Researcher: The target is the bacterial bacillithiol system redox-active protein YtxJ: MGLFSRNKSKPEAKPIKVWNELSSIEQLNELVVAAQDKPVVIFKHSTRCGISSMAWNSFRNNWTSEDTLADVYVLDLLNHRDVSNEITEVTGVYHQSPQAIVLKGAEVIYEATHSGIDARQIESILRKR

The starting design is a 75-residue minibinder: NEEEIEEERRRRRRQFRVALKLFRKNVERFLERREENPGSVNEEEVEKFVKLMLPLLAMVILLLIEIIEDDAADQ

The predicted pose of the binder on its target:
């Protein structure tokens, strides 16, 4: 099976932005390890809250970066409070909803809440002048 | 410059604490599961735990080595 077939074989016209879901403590552990190589954005989202939905929509509309800059995960706070609690306990970042946290390895390099969440500011920090 | 060096050292210590706390909490959860359900820890659960923990342990150890090197440079 030379190189064992890849899922991304044919369509080359445009990359499609895919938003990953963070849904378990096991996954969070893997993300912290992976964040050593490539920064991770965690967007804490309360899916039944209008303020949170507006912030998430604004974030997605303003996030223009290619996949190489960071991996973006959305955390559904209604279904995964255990993951949200774990993030607070291990990082010491006080929980808010909505909230965006950016990790590089085990370092929190950005945190903002509510209308302070700014996708372009995150991209600027990640590009590092 | 020395202020950038000191800030890097503070960042490494913060990172170490985060990684260590994450490692510790995973160990605590594993031990609690075994205690609450005696005899329930089987070969598959141990293998899953080890696979999760090895990369995290590597991160903790590498950060610790860097902190030790920081302290040696101060001597």

Where do they meet?

Modeller: Two binder helices lie against the target's helical stretches Ile25 to Gln36 and Glu86 to Thr91, and its strand and loop residues Lys104 to Glu107. Every structure and binding outcome here is computed, and none is measured. Each candidate carries substitutions in the parent, the best binder so far.

Researcher: Binder Lys25 forms salt bridges with target Glu86 and Glu89, and Leu52 touches target Glu26 and Asn29. Which way, if any, does binding move with serine in place of Lys25 and valine in place of Leu52?

Modeller: Downward, in the prediction. Ser25 only hydrogen-bonds to target Glu86, and Val52 keeps only target Glu26. The lost salt bridges are a likely cause, though the substitutions come together.

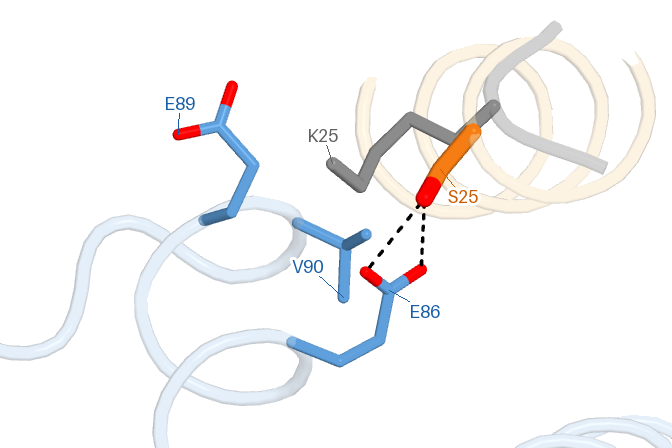
Serine (orange) in place of binder Lys25 (gray), with target Glu86, Glu89 and Val90 (blue). Each close-up shows one of several predicted models, with close polar atoms joined by dashes; some don't hold up in repeat predictions, and the text doesn't count them.

Researcher: Binder Leu22 sits among target Asn29, Val32, Glu86 and Val90. True or false: tyrosines in place of Leu22 and Leu52 weaken binding.

Modeller: True, predicted binding is far weaker, and no reliable complex emerges. Tyrosine may be too bulky at position 22, but its effect is not isolated.

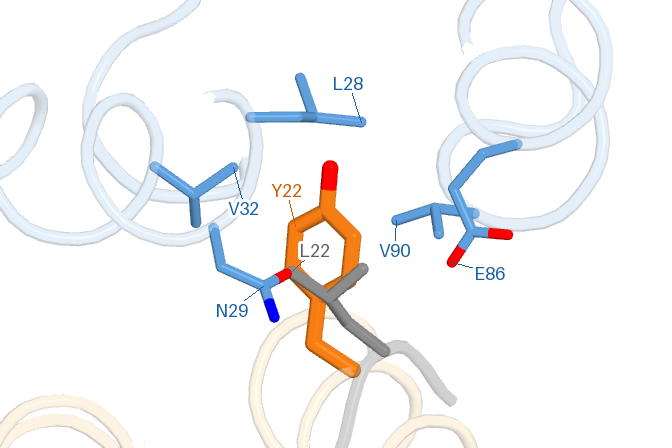
Tyrosine in place of binder Leu22, with target Leu28, Asn29, Val32, Glu86 and Val90.

Researcher: Binder Ser40, in a loop, has no lasting target contact. How does threonine in its place compare with the parent?

Modeller: The predictions match closely. Threonine also stays clear of the target, and the parent is kept.

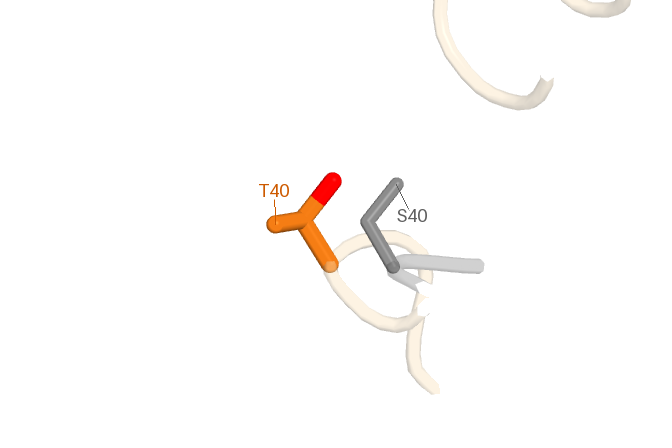
Threonine in place of binder Ser40, with no target residue nearby.

Researcher: Binder Arg11 forms a salt bridge with target Glu107, and Ala19 grazes target Ala106. Is binding tighter with glycine in place of Arg11 and asparagine in place of Ala19?

Modeller: No, it is predicted to be far weaker, with the binder's placement uncertain. Glycine removes the charge and may loosen the first helix, while asparagine may crowd the interface.

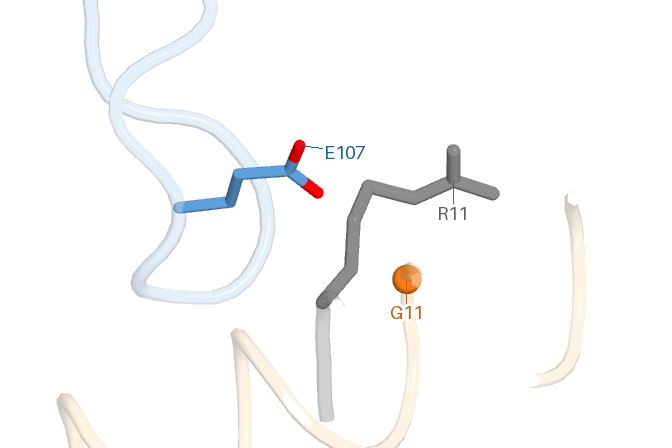
Glycine in place of binder Arg11, with target Glu107.

Researcher: Binder Gln15 rests against target Ala106 and Glu107, while Arg29 touches target Ile25 and pairs with target Glu86. How do serine in place of Gln15 and glutamate in place of Arg29 change affinity?

Modeller: They are expected to lower it. Ser15 keeps the same neighbours, but Glu29 loses hold of the target. Putting an acid where arginine paired with one is the likelier cause.

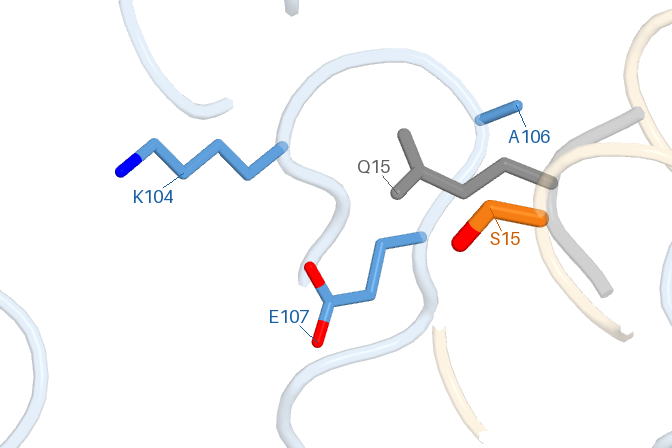
Serine in place of binder Gln15, with target Lys104, Ala106 and Glu107.

Researcher: Which way does binding move with just leucine in place of Arg11, the partner of target Glu107?

Modeller: Sharply downward, as modelled. Leucine still touches that glutamate but cannot form a salt bridge, and binder Lys48 loses its bridge to target Glu26. The charge at position 11 seems to matter.

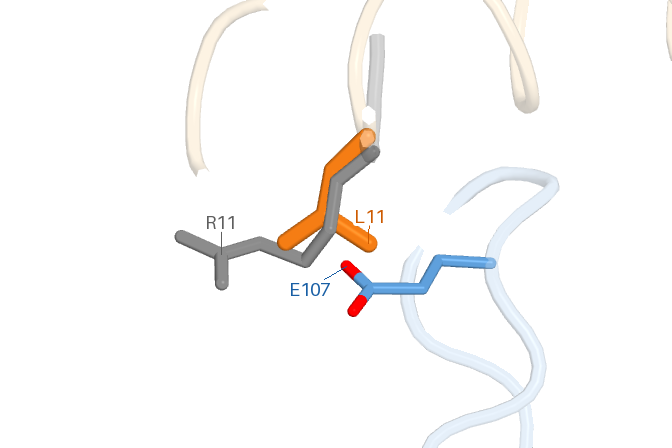
Leucine in place of binder Arg11, with target Glu107.

Researcher: Binder Val18 lies against target Val90 and Ala106, and Ala19 skims the latter. True or false: alanine in place of Val18 with valine in place of Ala19 binds less well.

Modeller: True, far less well in the prediction, which finds no dependable arrangement. Shifting the bulk may leave a hollow at 18 and crowding at 19.

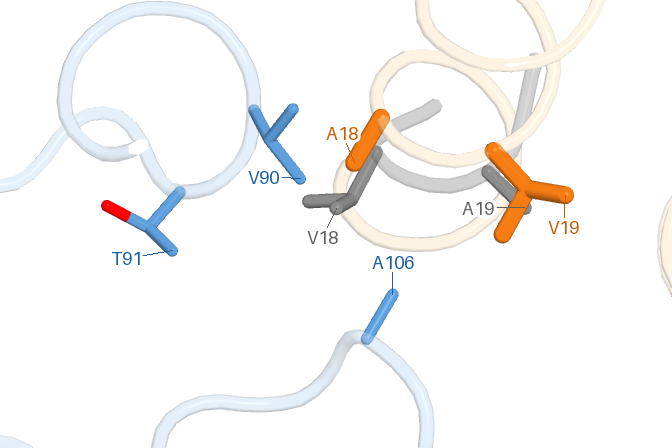
Alanine and valine in place of binder Val18 and Ala19, with target Val90, Thr91 and Ala106.

Researcher: Binder Gln15 and Val18 both touch target Ala106. How does a candidate with glutamate in place of Gln15 and isoleucine in place of Val18 compare?

Modeller: It is predicted to outperform the parent, and takes over that role. Glu15 hydrogen-bonds to the backbone of target Ala106, Ile18 also reaches target Thr91, and binder Arg14 gains a salt bridge to target Glu107. These gains plausibly outweigh some contacts lost from the second helix.

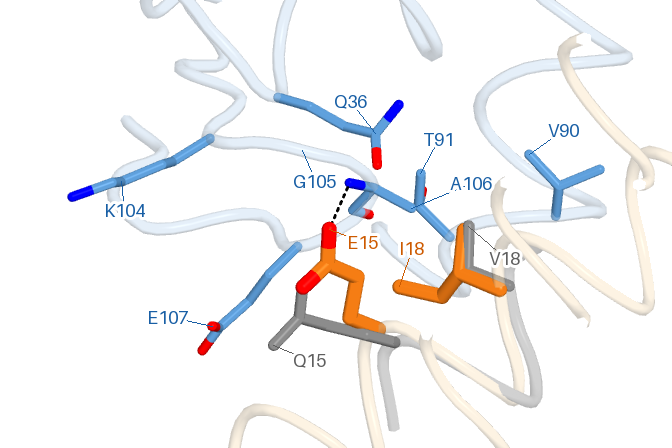
Glutamate and isoleucine in place of binder Gln15 and Val18, with target residues including Val90, Thr91, Gly105, Ala106 and Glu107.

Researcher: Binder Glu66, in the second helix, makes no regular target contact. Does lysine in its place tighten binding?

Modeller: No, computed binding is essentially unchanged, probably because lysine is also off the interface. The parent stays.

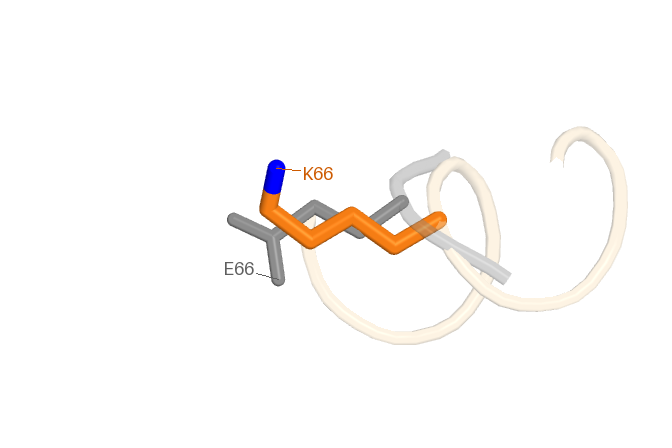
Lysine in place of binder Glu66, with no target residue nearby.

Researcher: Binder Asn26 hydrogen-bonds to target Asn29. How does aspartate in its place change affinity?

Modeller: Predicted affinity drops steeply. The hydrogen bond survives, but the new negative charge lies near target Glu86, which probably repels it.

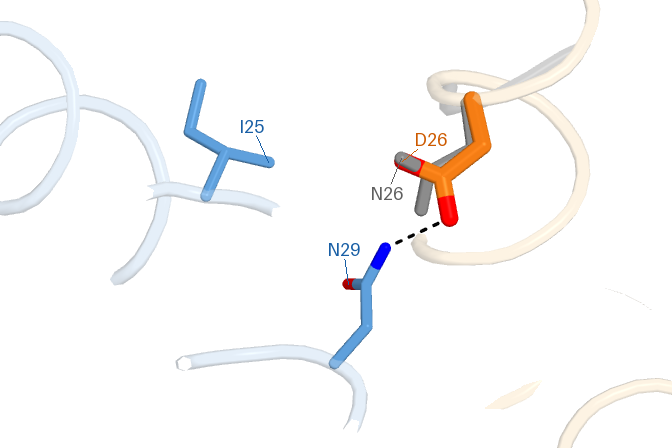
Aspartate in place of binder Asn26, with target Ile25 and Asn29.

Researcher: Binder Leu56 touches target Val33. In what direction does phenylalanine in its place move binding?

Modeller: Far downward, by prediction. The ring adds contacts with target Asn29 and Val32, but binder Lys21 and Leu22 lose some packing, and Glu15 sits near target Glu107, another acid. The bulk may shift the whole fit.

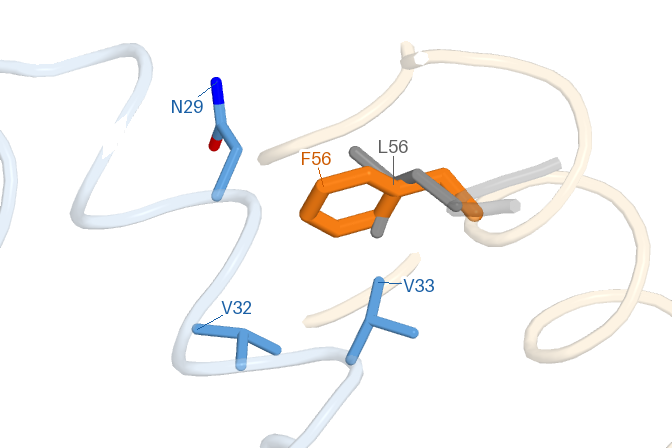
Phenylalanine in place of binder Leu56, with target Asn29, Val32 and Val33.

Researcher: Binder Leu52 now rests on target Glu26 and Glu30. True or false: serine in its place weakens binding.

Modeller: False; modelled binding improves, and this becomes the parent. Ser52 makes no persistent target contact, while binder Met59 regains target Val33. Removing a greasy side chain from beside these acids may leave them better hydrated.

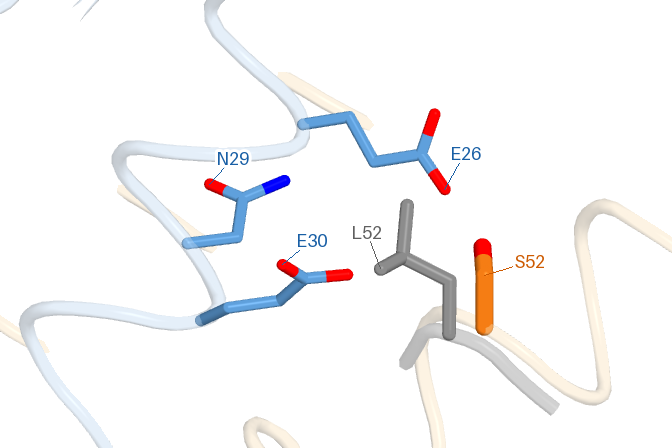
Serine in place of binder Leu52, with target Glu26, Asn29 and Glu30.

Researcher: Binder Glu15 bonds to the target's backbone, and Leu22 touches target Val32, Glu86 and Val90. How does phenylalanine in place of Glu15, with arginine in place of Leu22, compare?

Modeller: It falls far short of the parent in the prediction, with no trustworthy docking. Losing the hydrogen bond or burying a charge between valines could each be responsible.

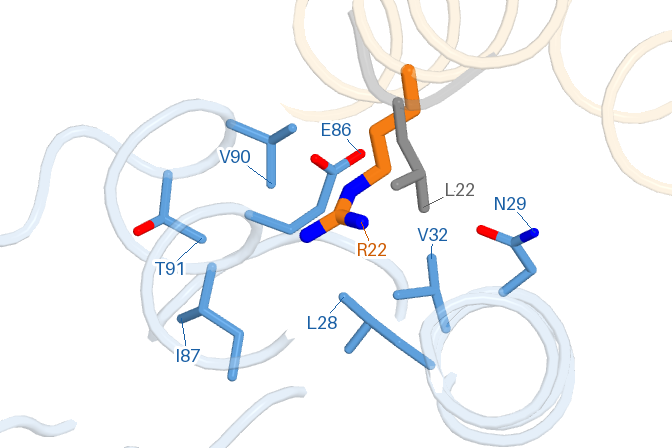
Arginine in place of binder Leu22, overlaid on the parent's pose, with target residues including Val32, Glu86 and Val90.

Researcher: Binder Ile18 contacts target Val90, Thr91 and Ala106. Is binding tighter with valine back in its place?

Modeller: No, it is predicted to be about the same, and the parent keeps Ile18. Valine reaches the same residues, which suggests that Glu15 supplies most of their earlier joint gain.

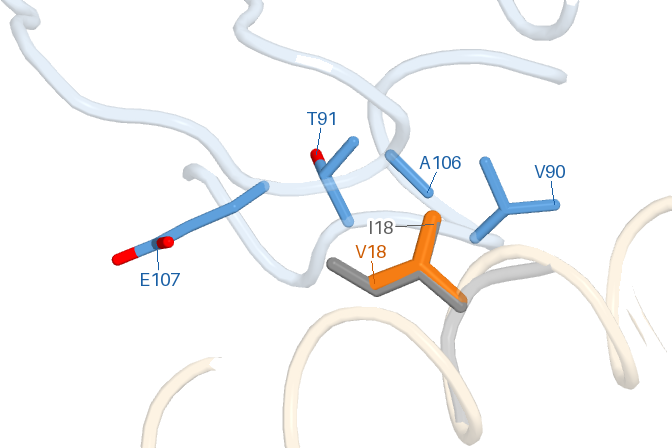
Valine in place of binder Ile18, with target Val90, Thr91, Ala106 and Glu107.

Researcher: Binder Met59 spans target Val32, Val33, Gln36, Gly105 and Ala106, sharing the first with binder Leu22. How do phenylalanine in place of Leu22 and isoleucine in place of Met59 change affinity?

Modeller: They greatly lower the computed affinity. Phe22 reaches target Leu28, but Ile59 keeps only target Val33 and Gln36, and binder Lys21 lets go of target Glu89. The ring may displace the first helix, and isoleucine may lack methionine's reach.

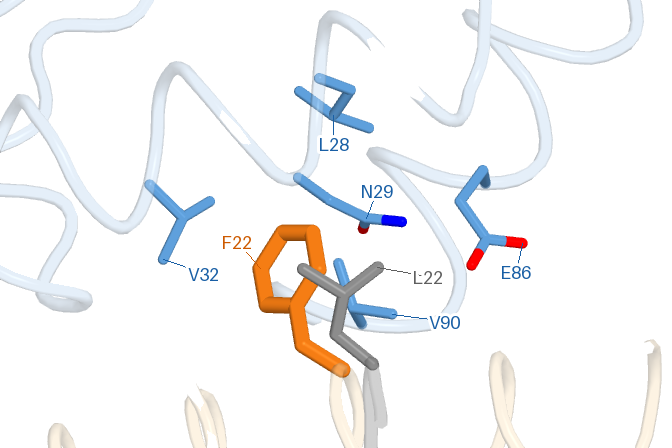
Phenylalanine in place of binder Leu22, with target Leu28, Asn29, Val32, Glu86 and Val90.

Researcher: Binder Ile18 and Lys25 both touch target Val90, and the lysine bridges target Glu86 and Glu89. Which way does binding move with threonine in place of Ile18 and arginine in place of Lys25?

Modeller: Predicted binding stays about level, so the parent stands. Thr18 keeps the packing and hydrogen-bonds to the backbone of target Val90, while Arg25 bridges only to target Glu86. Gain and loss may cancel, or both may be small.

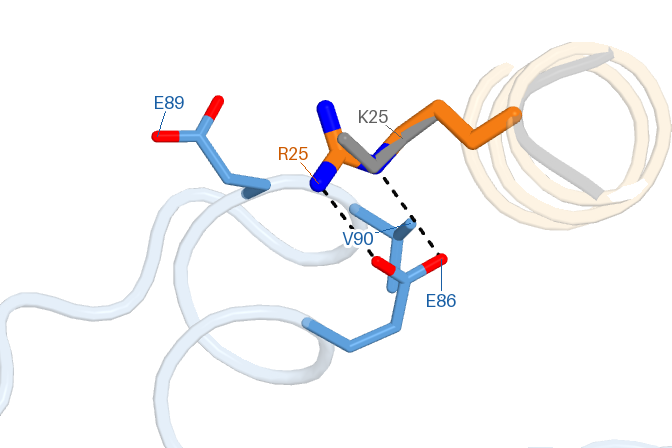
Arginine in place of binder Lys25, with target Glu86, Glu89 and Val90.

Researcher: Which design is best overall?

Modeller: The one with glutamate in place of Gln15, isoleucine in place of Val18 and serine in place of Leu52. It has a confidently modelled interface and is predicted to bind far better than the start: NEEEIEEERRRRRREFRIALKLFRKNVERFLERREENPGSVNEEEVEKFVKSMLPLLAMVILLLIEIIEDDAADQ

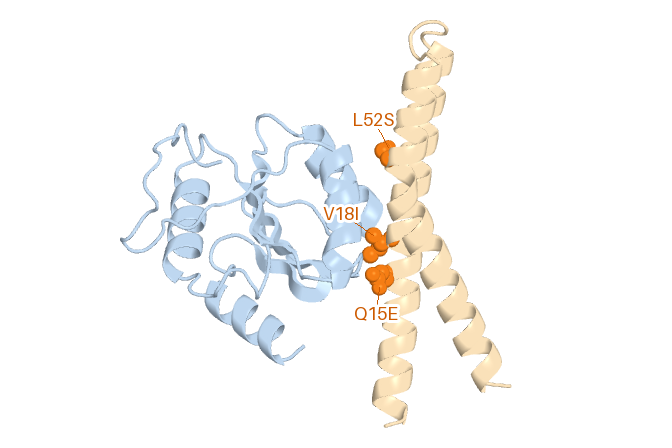
The final complex, with the target pale blue, the binder pale orange and the substituted side chains as orange spheres.

Researcher: What does this target want from a binder?

Modeller: The predictions favor a core of medium-sized side chains over target Val32, Val33, Val90 and Ala106: binder Leu22, Leu56 and Met59, with isoleucine or valine at 18, or threonine there when paired with Arg25. Around it they favor positive charges, with binder Arg11 and Arg14 facing target Glu107, and binder Lys21, Lys25 and Arg29 along target Glu86 and Glu89. They also prefer binder Glu15 against the target loop's backbone, neutral Asn26, and a small polar serine at 52. The substitutions at 40 and 66, off the interface, make little difference.

They disfavor losing binder Arg11, an acid at 26 and an aromatic ring at 56. On the less certain evidence of paired substitutions, they also disfavor rings or arginine at 22, alanine at 18, serine at 25, an acid at 29 and isoleucine at 59.